Side-chain replacements in a nanobody against a Nudix hydrolase domain-containing protein

The binder, a nanobody, covers a largely nonpolar surface of its target, a Nudix hydrolase domain-containing protein, spanning several strands, a helix and neighbouring loops.

Target sequence: MTEFDIGEFFIHGEARDVAGEFQAVIVLRAKPPLRSLSHHQVARDRWFKTAELAEAAAREAALALKQAVDQGALEP

Starting binder: QLQLVESGGGLVQAGGSMRLSCAASRNAPLNIVGWHRQAPGKQRELVAKILGEIINYADSVKGRFTISRDNTKNTVYLQMNSLKVEDTAVYYCAAIIISEVREYWGQGTQVTVSS

A model of the two together, with the target as the first chain:
């Protein structure tokens, strides 16, 4: 599992199984001592046949989110 | 496709208060949003941000500015108190929409603080 650091959160991509088809999901995990998790579907116009395909798409989206955060939209 | 529209700027005397609004043009979760400003001849700087449930401020505005969000209106606010002449700038809102993995910026609103 590849995690990216965006300051207050770690983020990663994962697959979510919905009745035998898979969605690509970004997960935001707050750093300790906070315990929040949030899940955000990406690539909503696609369904994936395997978990591996969904995870790959999710990882690409997580990297892109990391880069957007780092490139100054919300960087001080 | 998504537009962020700032409003609430204008002229205010030093020591005064002003509230800026940033409305999204459609329903979109504003989980990653911030306010920037750019004064004449200066680089744009981040003033305040919301990242999930966590809020941060630039040192220059801590204790004077408050960022908040109204989920029912898809709107983010910046309450600015105890305004100083050096707060004079064009203020921009920006958001990253997680599901789209895409960054959006507003066109800006002028805030002018006179002494």
């Amino acid at each position: 599992m590849t995690e990216f650091d965006i300051g207050e959160f770690f983020i990663h991509g994962e697959a979510r199984d919905v009745a035998g088809e898979f969605q690509a999901v970004i997960v935001l995990r707050a750093k300790p001592p906070l315990r929040s998790l949030s899940h955000h579907q990406v690539a909503r116009d696609r369904w994936f046949k395997t978990a591996e395909l969904a995870e790959a798409a999710a990882r690409e989206a997580a990297l892109a989110l990391k880069q957007a955060v780092d490139q100054g939209a919300l960087e001080p | 496709q998504l537009q962020l529209v700032e409003s609430g700027g204008g002229l205010v005397q030093a020591g005064g208060s002003m509230r800026l609004s940033c409305a999204a043009s459609r329903n979109a979760p504003l989980n990653i949003v911030g306010w920037h400003r750019q004064a004449p001849g200066k680089q744009r700087e981040l003033v305040a941000k919301i990242l999930g449930e966590i809020i941060n401020y630039a040192d220059s505005v801590k204790g004077r500015f408050t960022i908040s969000r109204d989920n029912t209106k898809n709107t983010v606010y910046l309450q600015m108190n105890s305004l100083k002449v050096e707060d004079t700038a064009v203020y921009y809102c920006a958001a990253i929409i997680i599901s789209e993995v895409r960054e959006y910026w507003g066109q800006g609103t002028q805030v002018t603080v006179s002494s």

Numbering is sequential along each chain, with no antibody scheme. All structures and outcomes here come from computed predictions rather than measurements. Each variant alters the running best, initially the starting binder.

Q: Binder G34, in CDR1, has no steady target contact. Does G34I leave predicted binding better or worse than the running best?

A: Far worse. The binder can no longer be placed reliably on the target, perhaps because this position lacks room for a branched side chain.

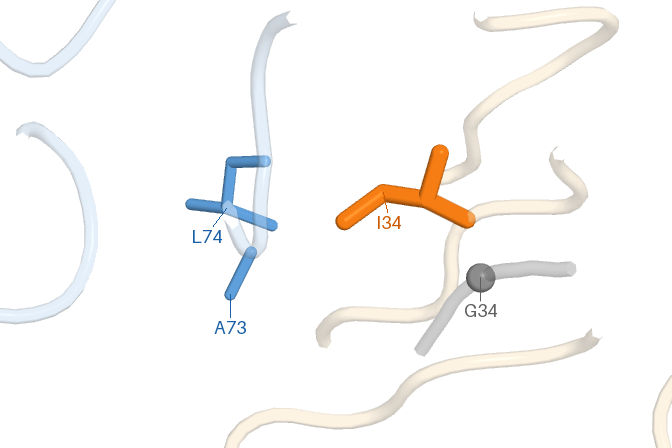
G34I is shown with target A73 and L74, with the old residue gray, the new one orange and the target's residues blue. Here and below, any dashes link polar atoms that lie close in one sampled model; the text follows the consensus of the predictions, so the two can differ.

Q: Binder K49, in CDR2, rests against target L74. True or false: K49T strengthens predicted binding.

A: False; it weakens. No dependable arrangement of the complex emerges. Threonine may be too short to reach the target's terminal loop.

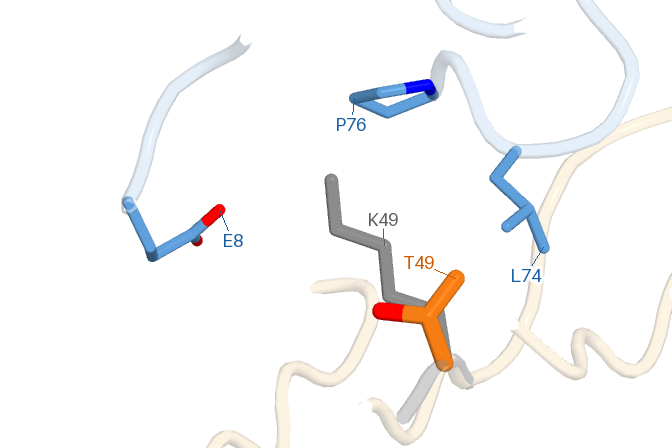
K49T is overlaid on the earlier design's pose, with target E8, L74 and P76.

Q: Binder I98, in CDR3, lies against target strand residues L28 and H40. Is I98V predicted to be harmful or helpful?

A: Harmful, apparently. The binder's placement becomes uncertain. Valine is just one carbon smaller, which suggests that a close fit matters here.

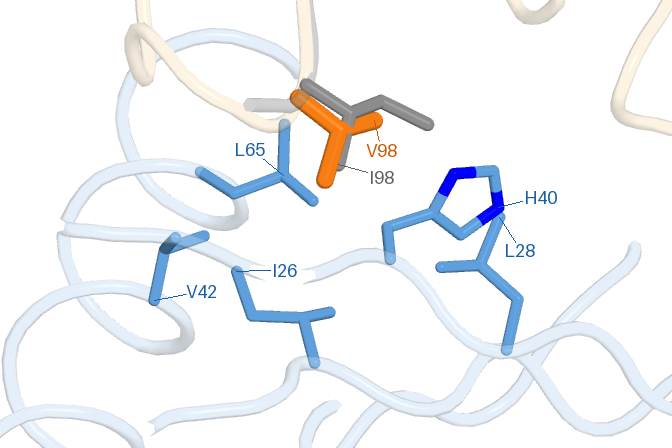
I98V appears with target I26, L28, H40, V42 and L65.

Q: If we make K49N, putting an amide in place of the lysine that meets target L74, do we lose predicted affinity?

A: Yes, it falls sharply, and no trustworthy binding geometry remains. Like threonine, asparagine lacks lysine's reach and charge, either of which could matter.

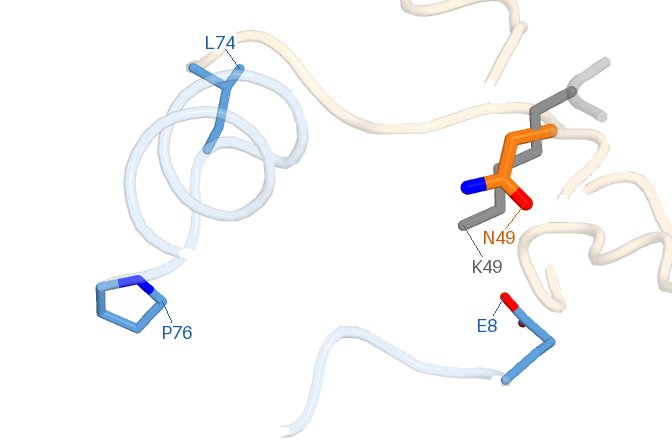
K49N is drawn with target E8, L74 and P76.

Q: Binder S99, in CDR3, grazes target Q41, V42, A43 and R44. Does S99G improve modelled binding, or is it a liability?

A: Neither; it's about neutral, and serine stays. Glycine still brushes target Q41, V42 and A43, so the hydroxyl probably contributes little.

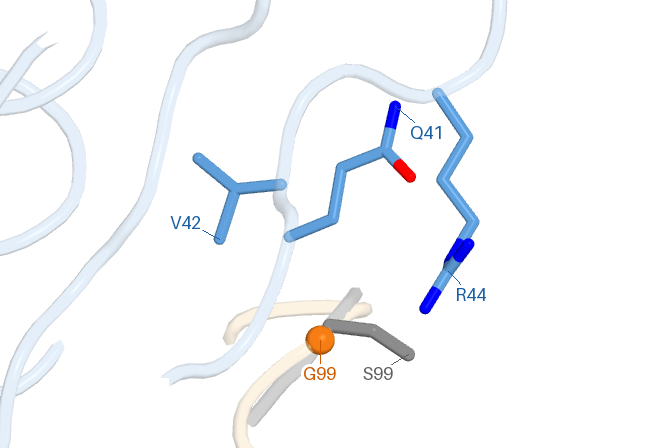
S99G is shown beside target Q41, V42 and R44.

Q: Binder N31, in CDR1, skims target H40, while binder G52, in CDR2, skims target F9. Do N31D and G52E together leave predicted binding better or worse?

A: Better, and both enter the running best. Binder D31 stays marginal, while E52 presses against target F9 and hydrogen-bonds to target S38. Binder K49, L51 and I96 lose contact with target L74, I6 and A73, respectively. Glutamate's reach to the strands plausibly explains the gain, though neither replacement is tested alone.

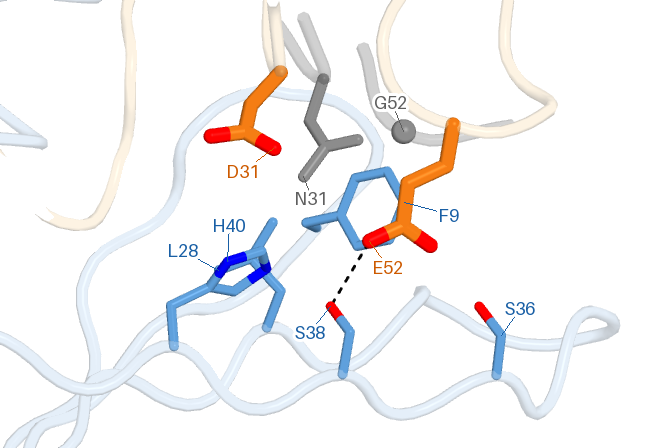
G52E and N31D appear with target F9, L28, S36, S38 and H40.

Q: Binder I54, in CDR2, contacts target E8, F9 and L34. True or false: I54V strengthens computed binding.

A: True, it improves, and valine is carried forward. It keeps target E8 and F9 but gives up L34, while binder K49 regains target L74. A smaller side chain may let CDR2 settle more comfortably.

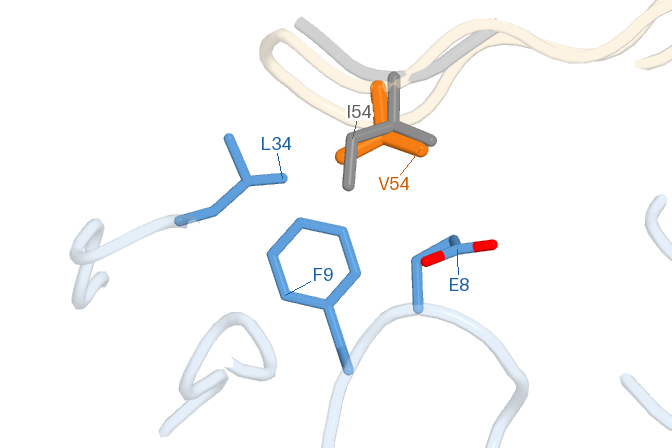
I54V is drawn with target E8, F9 and L34.

Q: In CDR3, binder I97 has no consistent target contact, while E103 leans on target G72 and hydrogen-bonds to the target A73 backbone. Is I97V with E103A predicted to be harmful or helpful?

A: Helpful, apparently; both are kept. Binder V97 likewise lacks steady contact, and A103 only grazes target A68. Binder H36 gains a hydrogen bond to the target G72 backbone, and binder V101 reaches target V42. Removing a charge beside the helix may help, but the two effects cannot be separated.

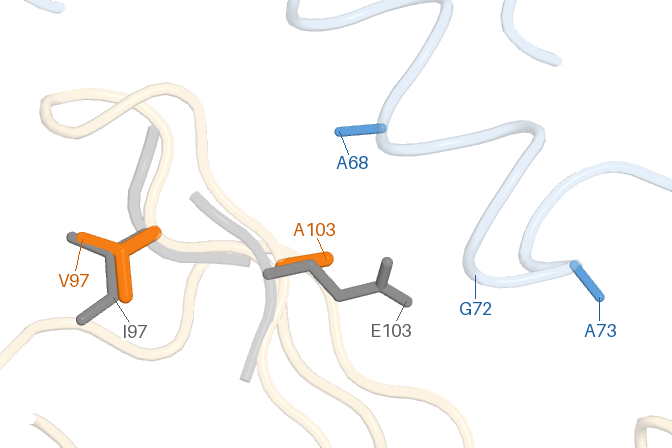
E103A and I97V are shown with target A68, G72 and A73.

Q: Binder L51, in CDR2, nestles against target F9 and L28. If we make L51F, do we lose modelled affinity?

A: Yes, a great deal. Phenylalanine touches the same residues, so the contacts don't explain the drop; its rigid ring may fit poorly.

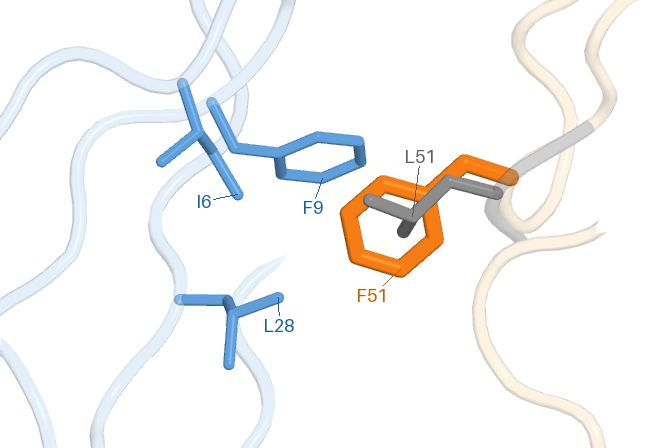
L51F appears with target I6, F9 and L28.

Q: Binder E52 now lies along target F9 and hydrogen-bonds to target S36 and S38. Does E52N improve predicted binding, or is it a liability?

A: It's a liability. Asparagine retains only the bond to target S38. Glutamate's length and carboxylate probably let it engage the ring and both serines at once.

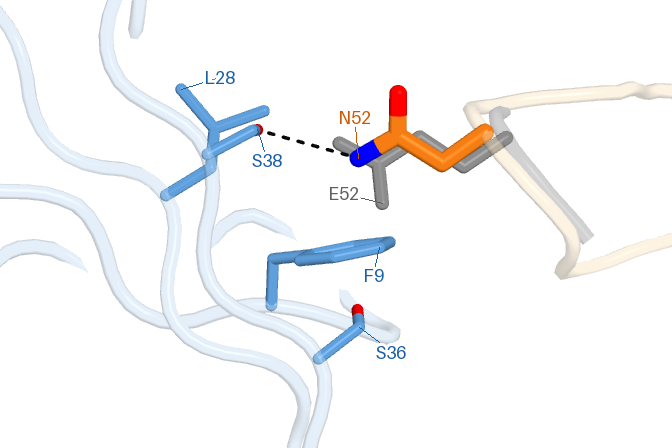
E52N is drawn with target F9, L28, S36 and S38.

Q: Binder E53, in CDR2, brushes target L34 and S36, and binder I96, in CDR3, sits against target A68, V69 and L74. Do E53N and I96M leave expected binding better or worse?

A: Far worse. Binder N53 has no steady contact, and M96 trades target L74 for L65. Binder E52 picks up target L28 and binder N56 target E8, but binder I32 and L46 leave target L74, and binder K49 loses a hydrogen bond to its backbone. Loosening that loop may be the cost, though either replacement could be responsible.

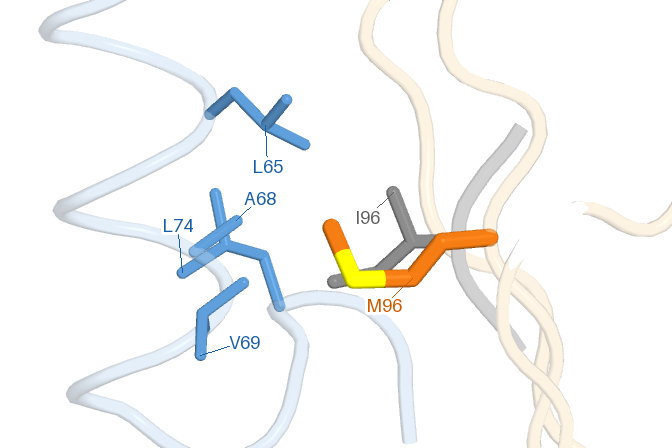
I96M is shown with target L65, A68, V69 and L74.

Q: Binder A103 makes only glancing contact with target A68. True or false: A103L strengthens predicted binding.

A: True, and this variant becomes the running best. Leucine settles against target Q71 and G72, although binder L46 loses target L74. A larger nonpolar side chain seems to cover the helix end better.

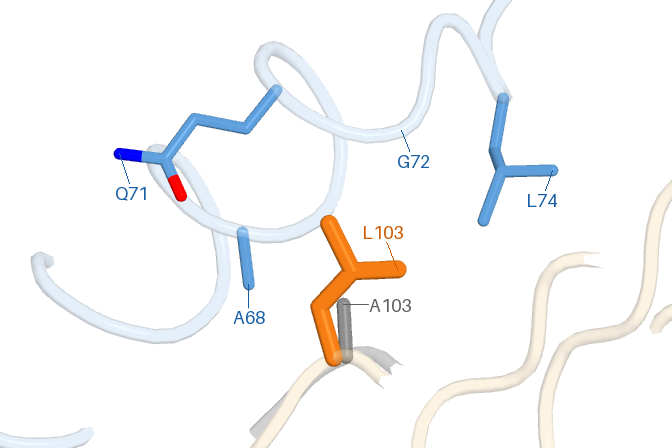
A103L appears with target A68, Q71, G72 and L74.

Q: Binder K49 now both touches target L74 and hydrogen-bonds to its backbone. Is K49Y predicted to be harmful or helpful?

A: Very harmful, apparently. Tyrosine still touches target L74, but the hydrogen bond goes, and binder I96 loses that leucine. Together with the threonine and asparagine variants, this suggests a need for lysine's long, flexible, amine-tipped chain.

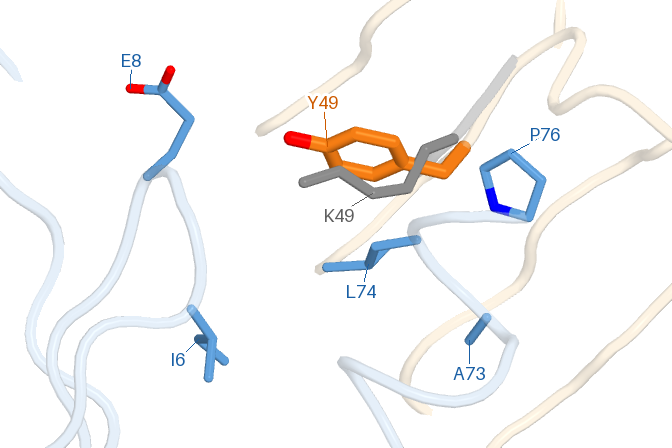
K49Y is drawn with target I6, E8, A73, L74 and P76.

Q: Binder L103 covers target Q71 and G72. If we make L103D, do we lose computed affinity?

A: Yes, it falls steeply. Aspartate merely skims target A73, though binder L46 gains target E75. A carboxylate likely suits this spot poorly, since backbone carbonyls make a helix's C-terminal end partly negative.

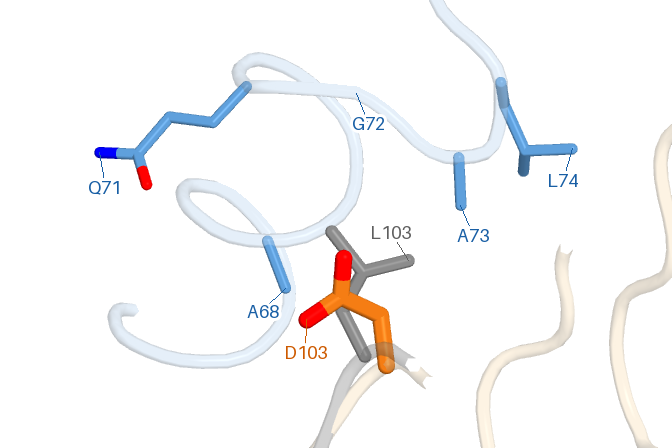
L103D is shown with target A68, Q71, G72, A73 and L74.

Q: Binder L51 meets target F9 and L28, and binder I96 meets target L65, A68, V69 and L74. Does L51I with I96L improve predicted binding, or is it a liability?

A: It's a liability. Binder I51 loses target L28, and binder L96 loses target L74, which binder L46 regains. Binder E52 shifts a hydrogen bond from target S36 to H40. Both replacements preserve size, so branching probably matters at one or both positions.

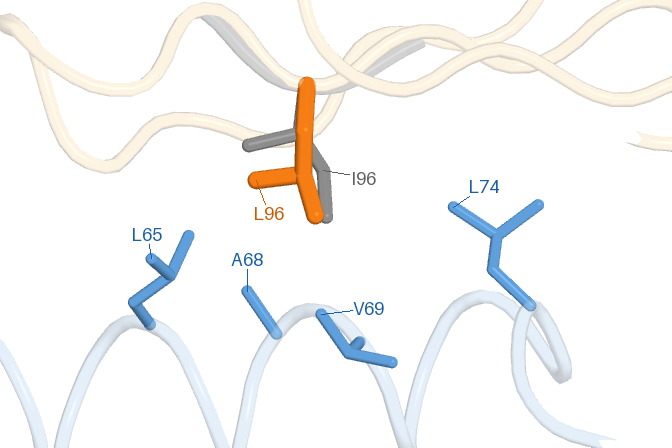
I96L appears with target L65, A68, V69 and L74.

Q: Binder I98 now fits against target L28, H40 and L65. Does I98Q leave modelled binding better or worse than the running best?

A: Far worse, with no reliable placement from which to read contacts. A polar amide is probably costly to bury between the target's leucines.

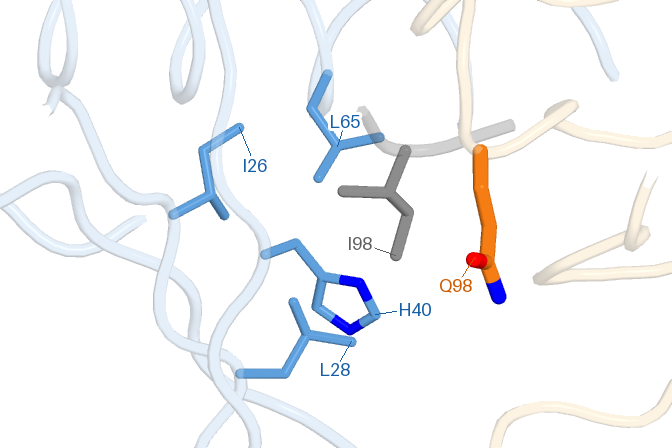
I98Q is overlaid on the earlier design's pose, with target I26, L28, H40 and L65.

Q: Binder I32, in CDR1, touches target L74, and binder I96 touches target L65, A68, V69 and L74. True or false: I32Y with I96M strengthens predicted binding.

A: False; it gets much weaker. Tyrosine adds target V69, while methionine keeps only target L65 and L74. Among other shifts, binder H36 loses its bond to target G72, and binder I98 leaves target L65. The new side chains may crowd the helix, but neither can be blamed alone.

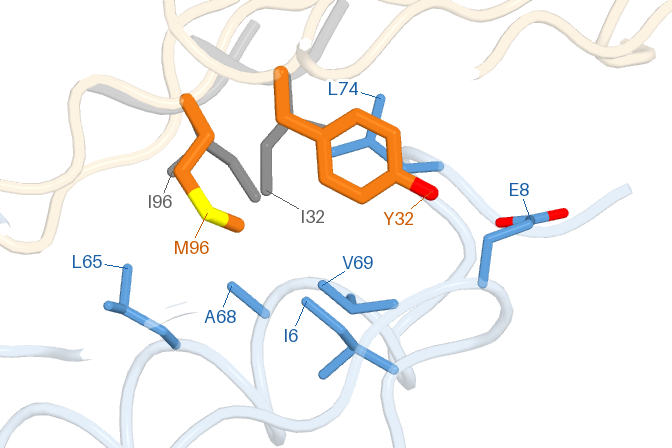
I96M and I32Y are drawn with target I6, E8, L65, A68, V69 and L74.

Q: Is I98A, which shortens the side chain lying against target L28, H40 and L65, predicted to be harmful or helpful?

A: Very harmful, apparently. Alanine reaches only target H40, and binder I96 also loses target L65. As with valine, the space between strands and helix is probably underfilled.

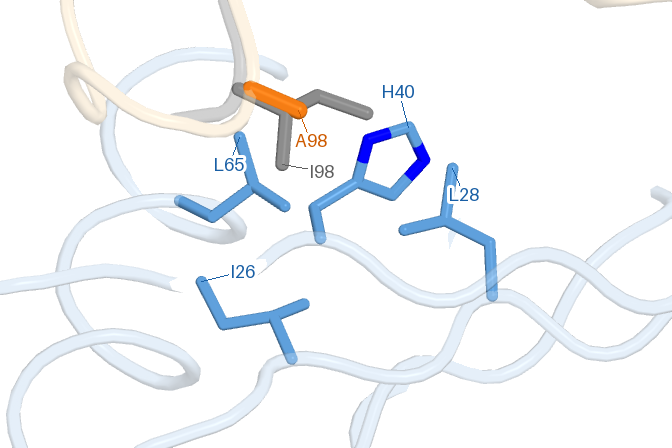
I98A is shown with target I26, L28, H40 and L65.

The overall best is the variant made by A103L, which is predicted to bind far better than the starting binder. Relative to that start, it carries N31D, G52E, I54V, I97V and E103L.

Final binder: QLQLVESGGGLVQAGGSMRLSCAASRNAPLDIVGWHRQAPGKQRELVAKILEEVINYADSVKGRFTISRDNTKNTVYLQMNSLKVEDTAVYYCAAIVISEVRLYWGQGTQVTVSS

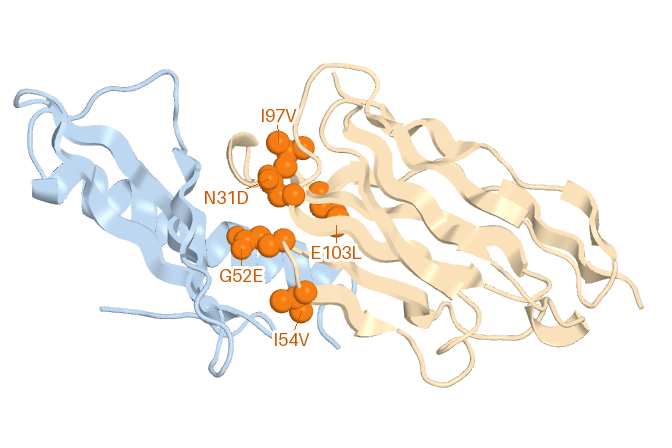
The whole final complex shows the target in pale blue and the binder in pale orange, with side chains that differ from the start as orange spheres.

Against this target, the predictions favor closely fitted aliphatic side chains. Binder I96 spans the helix and target L74, binder I98 fills the space by target L28, H40 and L65, and binder L103 covers target Q71 and G72. Around target F9, they favor leucine at binder position 51 and the smaller valine at 54.

They also favor long polar side chains where hydrogen-bond partners lie within reach: binder K49 for the target L74 backbone, and binder E52 for target S36 and S38. Binder framework residue H36, never varied, bonds to the backbone of target G72 and A73.

On the binder, the predictions argue against bulk at 34, rings at 49 and 51, shorter side chains at 49, 52 and 98, polarity at 98 and negative charge at 103. Replacing I96 also looks risky, although that evidence comes only from paired replacements.